# Editing an antibody Fv against a blue copper domain protein

The target was a blue (type 1) copper domain-containing protein from Burkholderiales: MRFDPPDLTVARGDHVVWINKDLFPHTATSDAKAFDSRDIAPDASWSHVVRETGRYMYSCTLHPTMHAVLNVR

The starting binder was this antibody Fv: VH: QVQLVQSGAEVKKPGASVKVSCKASGYTSTYYYIHWVRQAPGQGLEWMGYIRFYNGETNYHQNFKDRVTMTRDTSISTAYMELSRLRSDDTAVYYCARSESMFVTTGGFDPWGQGTTVTVSS VL: DIVMSQSPSSLSASVGDRVTITCKSSQSLSDSNGKHNFLAWYQQKPGKSPKLLIYWAIFRASGVPDRFSGSGSGTDFTLTISSLQPEDFATYYCQQFRSGYTFGQGTKLEIK

Predicted structure:
Amino acid sequence: MRFDPPDLTVARGDHVVWINKDLFPHTATSDAKAFDSRDIAPDASWSHVVRETGRYMYSCTLHPTMHAVLNVR
Amino acid sequence: QVQLVQSGAEVKKPGASVKVSCKASGYTSTYYYIHWVRQAPGQGLEWMGYIRFYNGETNYHQNFKDRVTMTRDTSISTAYMELSRLRSDDTAVYYCARSESMFVTTGGFDPWGQGTTVTVSS
Amino acid sequence: DIVMSQSPSSLSASVGDRVTITCKSSQSLSDSNGKHNFLAWYQQKPGKSPKLLIYWAIFRASGVPDRFSGSGSGTDFTLTISSLQPEDFATYYCQQFRSGYTFGQGTKLEIK
Repeated sequence: MRFDPPDLTVARGDHVVWINKDLFPHTATSDAKAFDSRDIAPDASWSHVVRETGRYMYSCTLHPTMHAVLNVR
Repeated sequence: QVQLVQSGAEVKKPGASVKVSCKASGYTSTYYYIHWVRQAPGQGLEWMGYIRFYNGETNYHQNFKDRVTMTRDTSISTAYMELSRLRSDDTAVYYCARSESMFVTTGGFDPWGQGTTVTVSS
Repeated sequence: DIVMSQSPSSLSASVGDRVTITCKSSQSLSDSNGKHNFLAWYQQKPGKSPKLLIYWAIFRASGVPDRFSGSGSGTDFTLTISSLQPEDFATYYCQQFRSGYTFGQGTKLEIK
């Protein structure tokens, strides 16, 4: 279980879509509380737009070893 | 800036093979897919397959599975597509294009290479 | 393969016109909770590579003018150009990425 890619760069205003391809629920939850998908069920998705530049570390709150970074330019 | 630059045009005879290269620049990560898409003269876009640049894993469309080989060389950030047993109806522009991994994505194919014209004639 | 059918195959329109291009898939492109659809739209100008316009059916790619919009869900999708400009002369393709990758046959738009 991993975020793929674990490091993604987007521009401000881009819509980022998380799709769960696993058989377990996941979340995409930023450490700084800039976003929180809540549960994303298997084969479901969630999207978010980050309006401020920065480096956003996030994880799955259901699987604490799952980490990734969203870079917004 | 992120770019895909392809090798130059090729002229081949039926039965030969062609190998097209696609060099990625401006990327800091290998967590992407390189897709190959062709377009015959006056026709639409036909997806051929992808290679996952990170680990070399491939997925070929059934129409090409027995004739196509996709590889990559991580040391020079280059993907390759080789099509064997060429026929005249393989005459087309061959594009490479990038997508993100399947779990988190911002969209479809972006960017695209400039295209490589392959002409197959006797 | 999921088959993608575009309509019309070609059209001519004047600068300032509103244009719609439709795309129909043989299977649903929705995720399991109906939130997003695995569909993209591309613009291809003569002699050039395709350019991503719309992703996840409705989101504009960076740098794409707001006169372009995507709509639809499930099996029926529409690309709309609200006020045609001369630079919009191109061929437009839809593409599914729900299961494998399939393009529509294209719609050639000519500006009078």

The site spanned several target strands and their adjoining loops. The binder's CDR-H3 lay against Asp4 and made backbone hydrogen bonds with it, Val17 and Ile19. CDR-L1 met the stretch from Pro42 to Ser47, while CDR-L2 and a framework tyrosine sat by His15.

Binder residues carry H: or L: for the heavy or light chain, target residues have no prefix, and numbering is sequential along each chain. The parent means the best design at that moment. Every structure and binding effect here was computed, and none was measured.

## H: phenylalanine 103 to tyrosine

This edit was predicted to be harmless but no improvement, so the parent stayed. In CDR-H3, H:Phe103 had rested against Asp4 and made a backbone hydrogen bond with Ile19. Tyrosine kept only the Asp4 contact, and why the loss cost nothing was unclear.

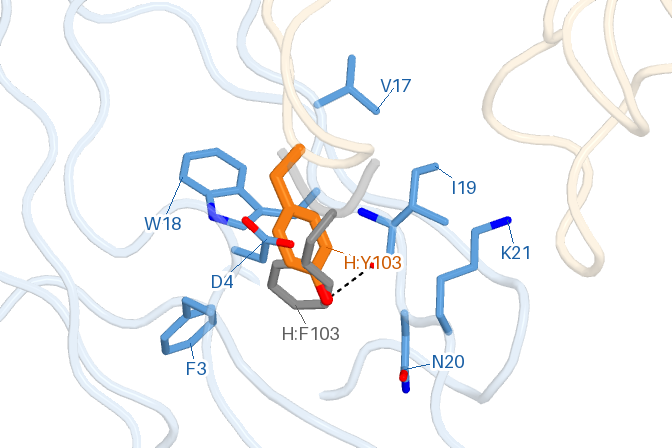
H: phenylalanine 103 (gray, old binder laid onto the new pose) to tyrosine (orange), with target residues including Asp4 and Ile19 in blue. Each close-up shows one of several predicted models, with close polar atoms joined by dashes; the text follows the consensus of the predictions, so the two can differ.

## H: phenylalanine 103 to methionine

Methionine outperformed phenylalanine in silico, and this variant became the parent. H:Met103 kept the Asp4 contact and the backbone bond with Ile19, and also reached Phe3. A flexible hydrophobic chain probably followed this target loop better than either rigid ring had.

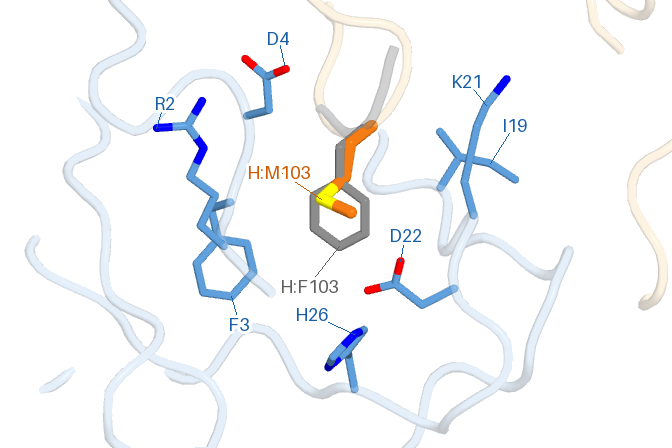
H: phenylalanine 103 to methionine, with Phe3, Asp4 and Ile19.

## L: aspartate 31 to glutamate

Predicted binding was weaker with glutamate, and the edit was dropped. In CDR-L1, L:Asp31 had touched Ala44 and hydrogen-bonded to both the backbone and side chain of Ser45. Glutamate lay against both residues but lost the backbone bond. With the charge unchanged, the longer acid seemed simply to fit less well.

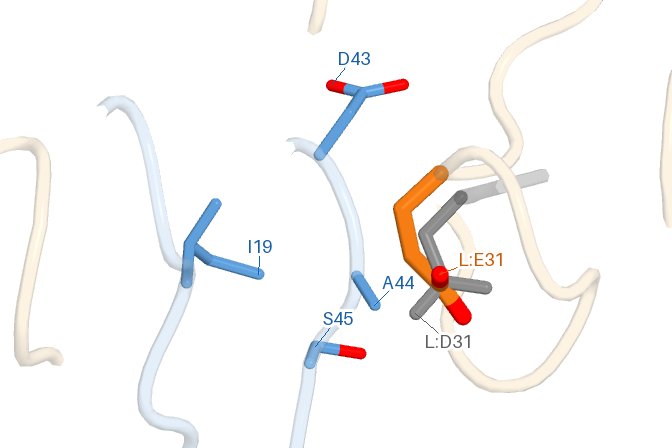
L: aspartate 31 to glutamate, beside Ala44 and Ser45.

## H: serine 101 to valine; L: serine 32 to phenylalanine, phenylalanine 38 to isoleucine, tyrosine 55 to asparagine

The calculation strongly disfavored this variant, and the parent stood. H:Ser101 had hydrogen-bonded to Asp4, L:Ser32 to the backbone from Pro42 to Ala44, and L:Tyr55 to the His15 backbone, while L:Phe38 had touched Ile19. The variant could not be placed reliably on the target. Removing those hydroxyls together was a plausible cause, but no single edit could be blamed.

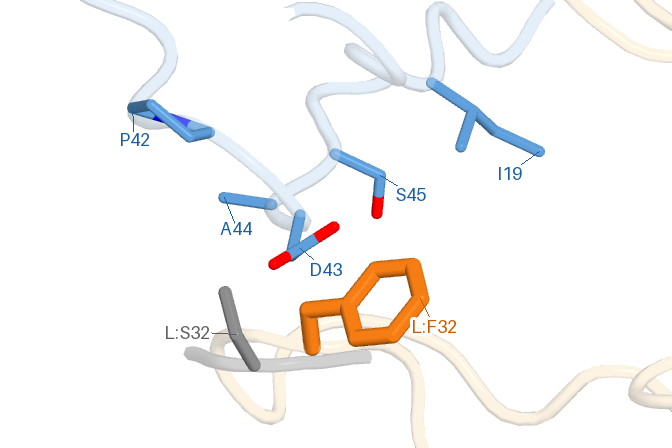
L: serine 32 to phenylalanine, with Pro42, Asp43 and Ala44.

## H: threonine 105 to serine; L: aspartate 31 to leucine, lysine 35 to tyrosine, phenylalanine 59 to tryptophan

The modelled interaction got stronger, and all four edits were carried forward. L:Leu31 traded the aspartate's Ser45 hydrogen bonds for contact with Ile19 and Asp43, still touching Ala44. In CDR-L2, L:Phe59 had only leaned on His15; tryptophan, with its larger ring and NH group, also hydrogen-bonded to it and reached Val17.

H:Ser105 kept the backbone bond with Val17, and L:Tyr35 grazed Ser45 as lysine had. Nearby, L:Ser32 rearranged its bonds and let go of Pro42. Leucine and tryptophan changed their contacts most, although neither was tested alone.

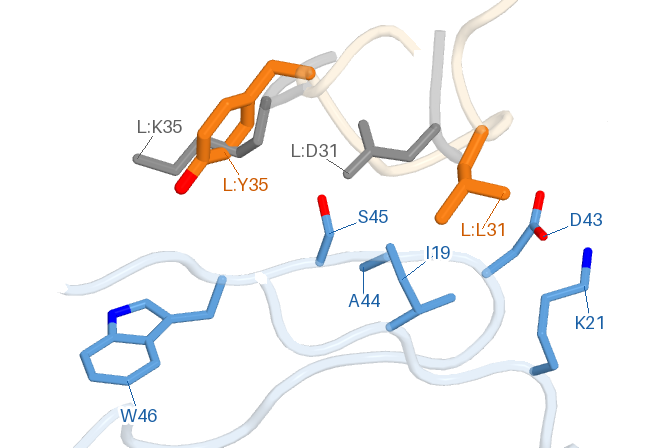
L: aspartate 31 to leucine and lysine 35 to tyrosine, with Ile19, Asp43, Ala44 and Ser45.

## H: threonine 106 to asparagine

Asparagine underperformed in silico and was not kept. In CDR-H3, H:Thr106 had sat against Asp14, whereas asparagine only skimmed Val10, Asp14 and His15. Threonine's compact, branched shape may have filled this spot better than an amide could.

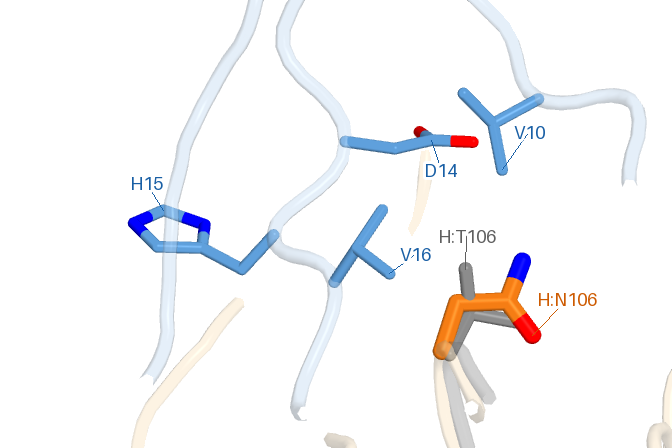
H: threonine 106 to asparagine, near Val10, Asp14 and His15.

## L: glycine 34 to serine

Predicted binding was about the same, so the parent kept glycine. In CDR-L1, L:Gly34 had scarcely met the target. Serine touched Ala44 and hydrogen-bonded to Ser45, but L:Leu31 lost contact with Ile19 and Ala44. The gain and loss may have cancelled within the loop.

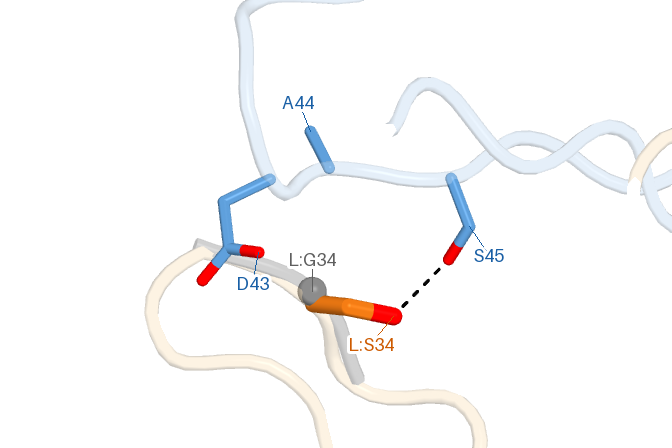
L: glycine 34 to serine, with Asp43, Ala44 and Ser45.

## H: arginine 52 to tryptophan, glutamate 100 to arginine; L: leucine 31 to tyrosine, arginine 98 to glutamine

This combination was predicted to be very harmful and was discarded. In the parent, H:Arg52 of CDR-H2 had formed a salt bridge with Asp4, H:Glu100 had touched Leu8, and L:Leu31 had nestled against Ile19, Asp43 and Ala44. L:Arg98 of CDR-L3 had sat near the like charge of Lys21.

No dependable arrangement emerged for the variant. Losing the salt bridge and adding bulk may have outweighed any relief of that repulsion, but the effects could not be separated.

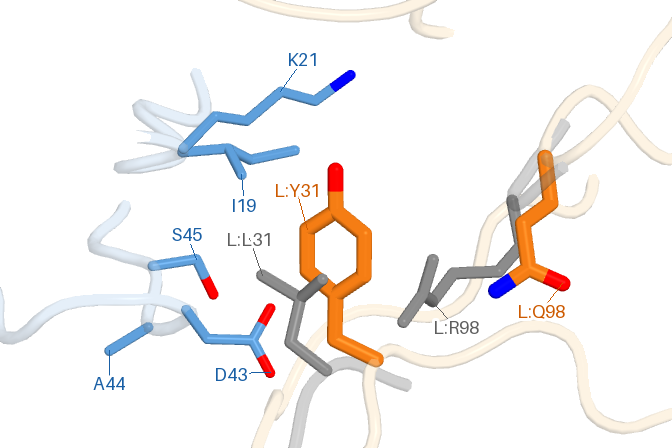
L: leucine 31 to tyrosine and arginine 98 to glutamine, with Ile19, Lys21 and Asp43.

## L: tyrosine 55 to tryptophan

With tryptophan the modelled interaction got weaker, so tyrosine stayed. This framework residue had lain against His15 and hydrogen-bonded to its backbone. Tryptophan made no lasting target contact, and elsewhere H:Met103 lost Arg2 and L:Leu31 lost Ile19. The larger ring apparently could not stand in for tyrosine's hydroxyl.

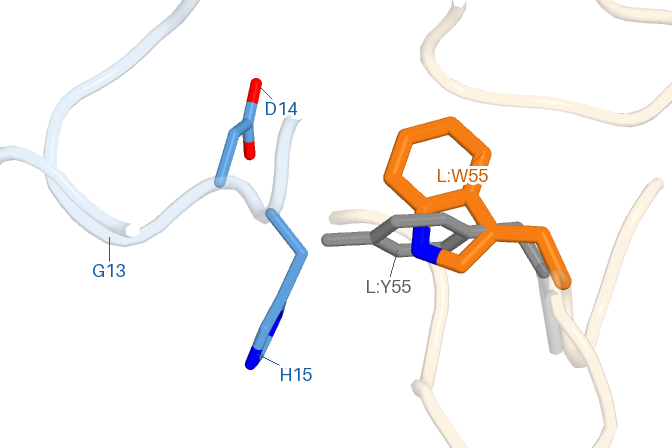
L: tyrosine 55 to tryptophan, with Gly13, Asp14 and His15.

## H: methionine 103 to valine; L: leucine 31 to glutamine, asparagine 33 to leucine, phenylalanine 38 to tryptophan

Predicted binding was far weaker, and none of these edits was kept. The shorter H:Val103 held Asp4 and the Ile19 backbone bond but no longer reached Arg2 or Phe3. L:Gln31 only brushed the surface leucine had covered. L:Leu33 still touched Ala44 but lost asparagine's bonds to the Pro42 and Asp43 backbone, while L:Trp38 retained the Ile19 contact. Losses in both chains probably added up.

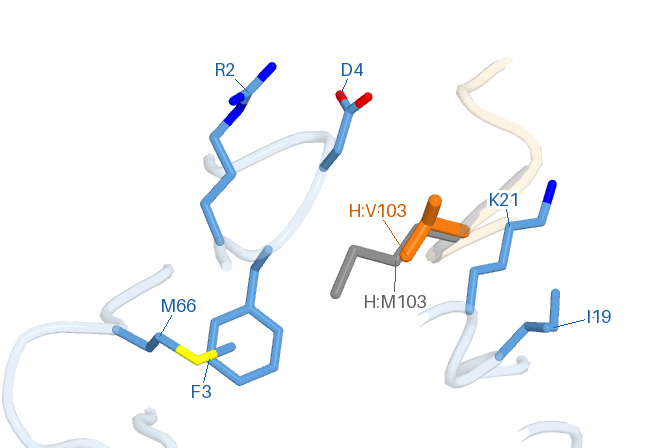
H: methionine 103 to valine, with Arg2, Phe3, Asp4 and Ile19.

## L: serine 32 to asparagine

The calculation neither favored nor disfavored this edit, and the parent was unchanged. Asparagine reproduced the hydrogen bonds from L:Ser32 to Asp43, and L:Tyr55 gained a bond to His15. Either small polar side chain seemed to suit the target's acid here.

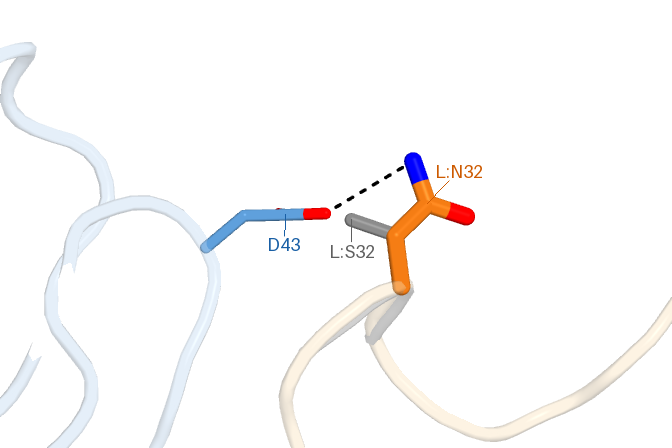
L: serine 32 to asparagine, beside Asp43.

## H: methionine 103 to phenylalanine; L: leucine 31 to aspartate, tyrosine 35 to lysine, tryptophan 59 to phenylalanine

These returns to starting residues underperformed the parent in silico and were set aside. H:Phe103 gained Lys21 but lost Arg2 and Phe3, and L:Phe59 lost Val17 and the His15 hydrogen bond. L:Asp31 recovered its Ser45 bonds while leaving Ile19 and Asp43; L:Lys35 stayed peripheral. Only H:Ser105 now differed from the start, so it could not account for the earlier gains alone.

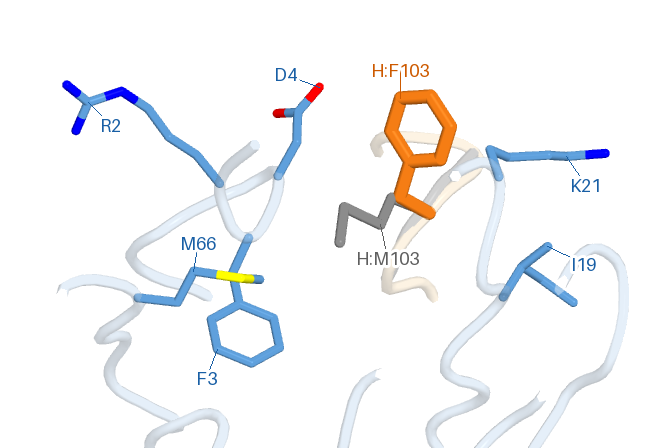
H: methionine 103 to phenylalanine, with Arg2, Phe3, Asp4 and Lys21.

## L: tyrosine 55 to phenylalanine

Removing this one hydroxyl was predicted to be very harmful, and tyrosine stayed. L:Phe55 lost the bond to the His15 backbone and hardly met that residue. L:Trp59 also lost its His15 bond, and L:Leu31 left Ile19. Together with the tryptophan variant at this position, that suggested the hydroxyl helped seat the light chain.

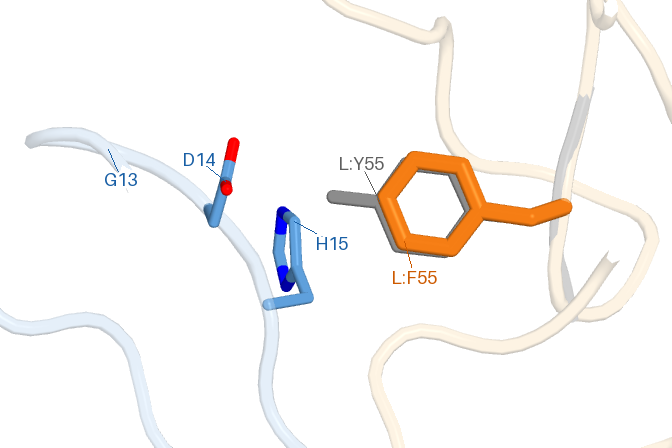
L: tyrosine 55 to phenylalanine, with Gly13, Asp14 and His15.

## H: methionine 102 to phenylalanine, methionine 103 to phenylalanine, serine 105 to threonine; L: tryptophan 59 to phenylalanine

This variant was disfavored by the calculation, leaving the parent in place. H:Phe102 only grazed Ile19, as methionine had, and H:Thr105 kept the Val17 backbone bond. H:Phe103 again lost Arg2 and Phe3, and L:Phe59 lost Val17 and the His15 bond. New contacts from H:Ser101 to Pro5 and H:Thr106 to Val16 apparently did not compensate.

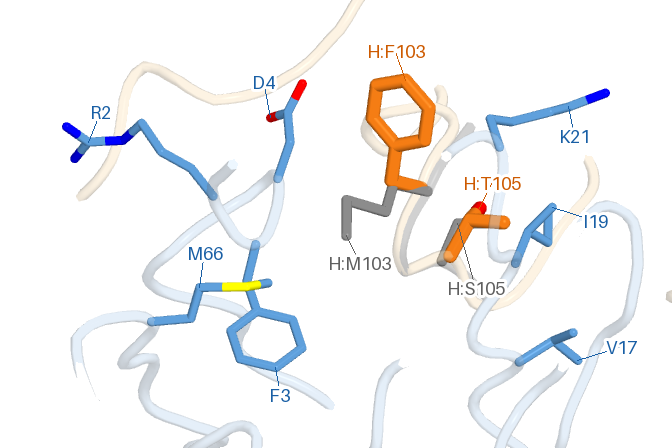
H: methionine 103 to phenylalanine and serine 105 to threonine, with Phe3, Asp4, Val17 and Ile19.

## H: serine 101 to alanine; L: leucine 31 to aspartate, glycine 34 to glutamate, phenylalanine 38 to asparagine

The modelled interaction got much weaker, and the edits were dropped. H:Ala101 touched Asp4 and Pro5 but lacked serine's hydrogen bonds to Asp4. L:Asp31 exchanged leucine's contacts for Ser45, L:Glu34 found no stable partner, and L:Asn38 lost Ile19. Uncovering that hydrophobic residue and adding acids near Asp43 may both have contributed.

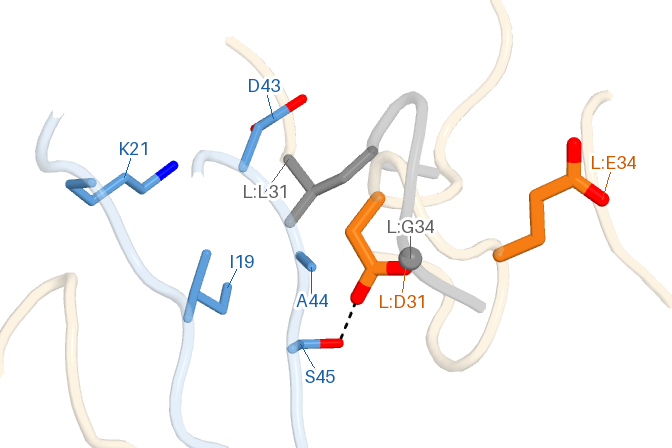
L: leucine 31 to aspartate and glycine 34 to glutamate, with Ile19, Asp43 and Ser45.

## H: glutamate 100 to threonine

Threonine was predicted to be helpful, and this variant became the parent. Both side chains touched Leu8 from CDR-H3. Elsewhere, L:Tyr55 gained a His15 hydrogen bond, while H:Ser101 lost its bond to the Asp4 side chain and L:Leu31 lost Ile19. These mixed changes did not explain the gain, though an uncharged residue may have been a better neighbor for leucine.

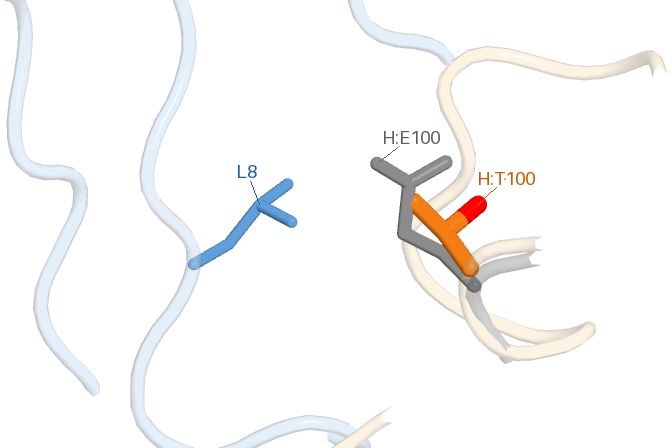
H: glutamate 100 to threonine, beside Leu8.

## The edits taken together

That variant was the best overall, with predicted binding far stronger than at the start and a confidently modelled interface. It carried H:Thr100, H:Met103, H:Ser105, L:Leu31, L:Tyr35 and L:Trp59.

Its sequence was: VH: QVQLVQSGAEVKKPGASVKVSCKASGYTSTYYYIHWVRQAPGQGLEWMGYIRFYNGETNYHQNFKDRVTMTRDTSISTAYMELSRLRSDDTAVYYCARSTSMMVSTGGFDPWGQGTTVTVSS VL: DIVMSQSPSSLSASVGDRVTITCKSSQSLSLSNGYHNFLAWYQQKPGKSPKLLIYWAIWRASGVPDRFSGSGSGTDFTLTISSLQPEDFATYYCQQFRSGYTFGQGTKLEIK

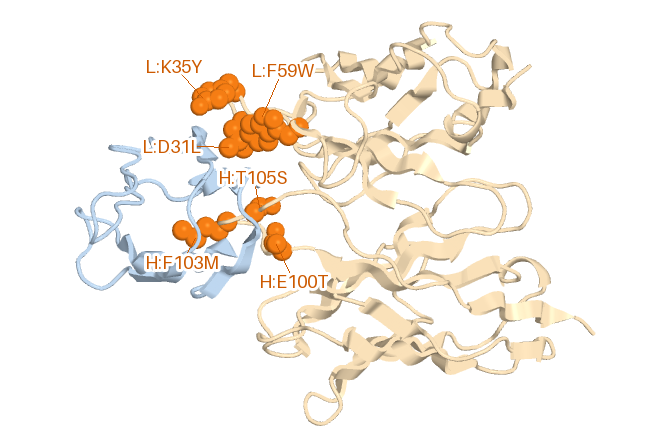
The whole final complex, with the target pale blue, the binder pale orange and side chains that differ from the start as orange spheres.

So what did this target want? In the heavy chain, the predictions favored flexible, hydrophobic H:Met103 against Arg2, Phe3 and Asp4, uncharged H:Thr100 beside Leu8, and threonine over asparagine at H:106. The CDR-H3 backbone bonds and the H:Arg52 salt bridge persisted in the best design, though their contributions were never isolated.

In the light chain, the clearest predicted preference was for the L:Tyr55 hydroxyl at His15. L:Trp59 and L:Leu31 were favored as part of a group, and L:32 accepted either serine or asparagine beside Asp43. L:Phe38 covered Ile19, and L:His36, never edited, hydrogen-bonded to Ser45 and Ser47.

The predictions argued against replacing L:Tyr55 even with another aromatic residue, against glutamate at L:31, and against stripping several hydrogen bonds or hydrophobic contacts at once.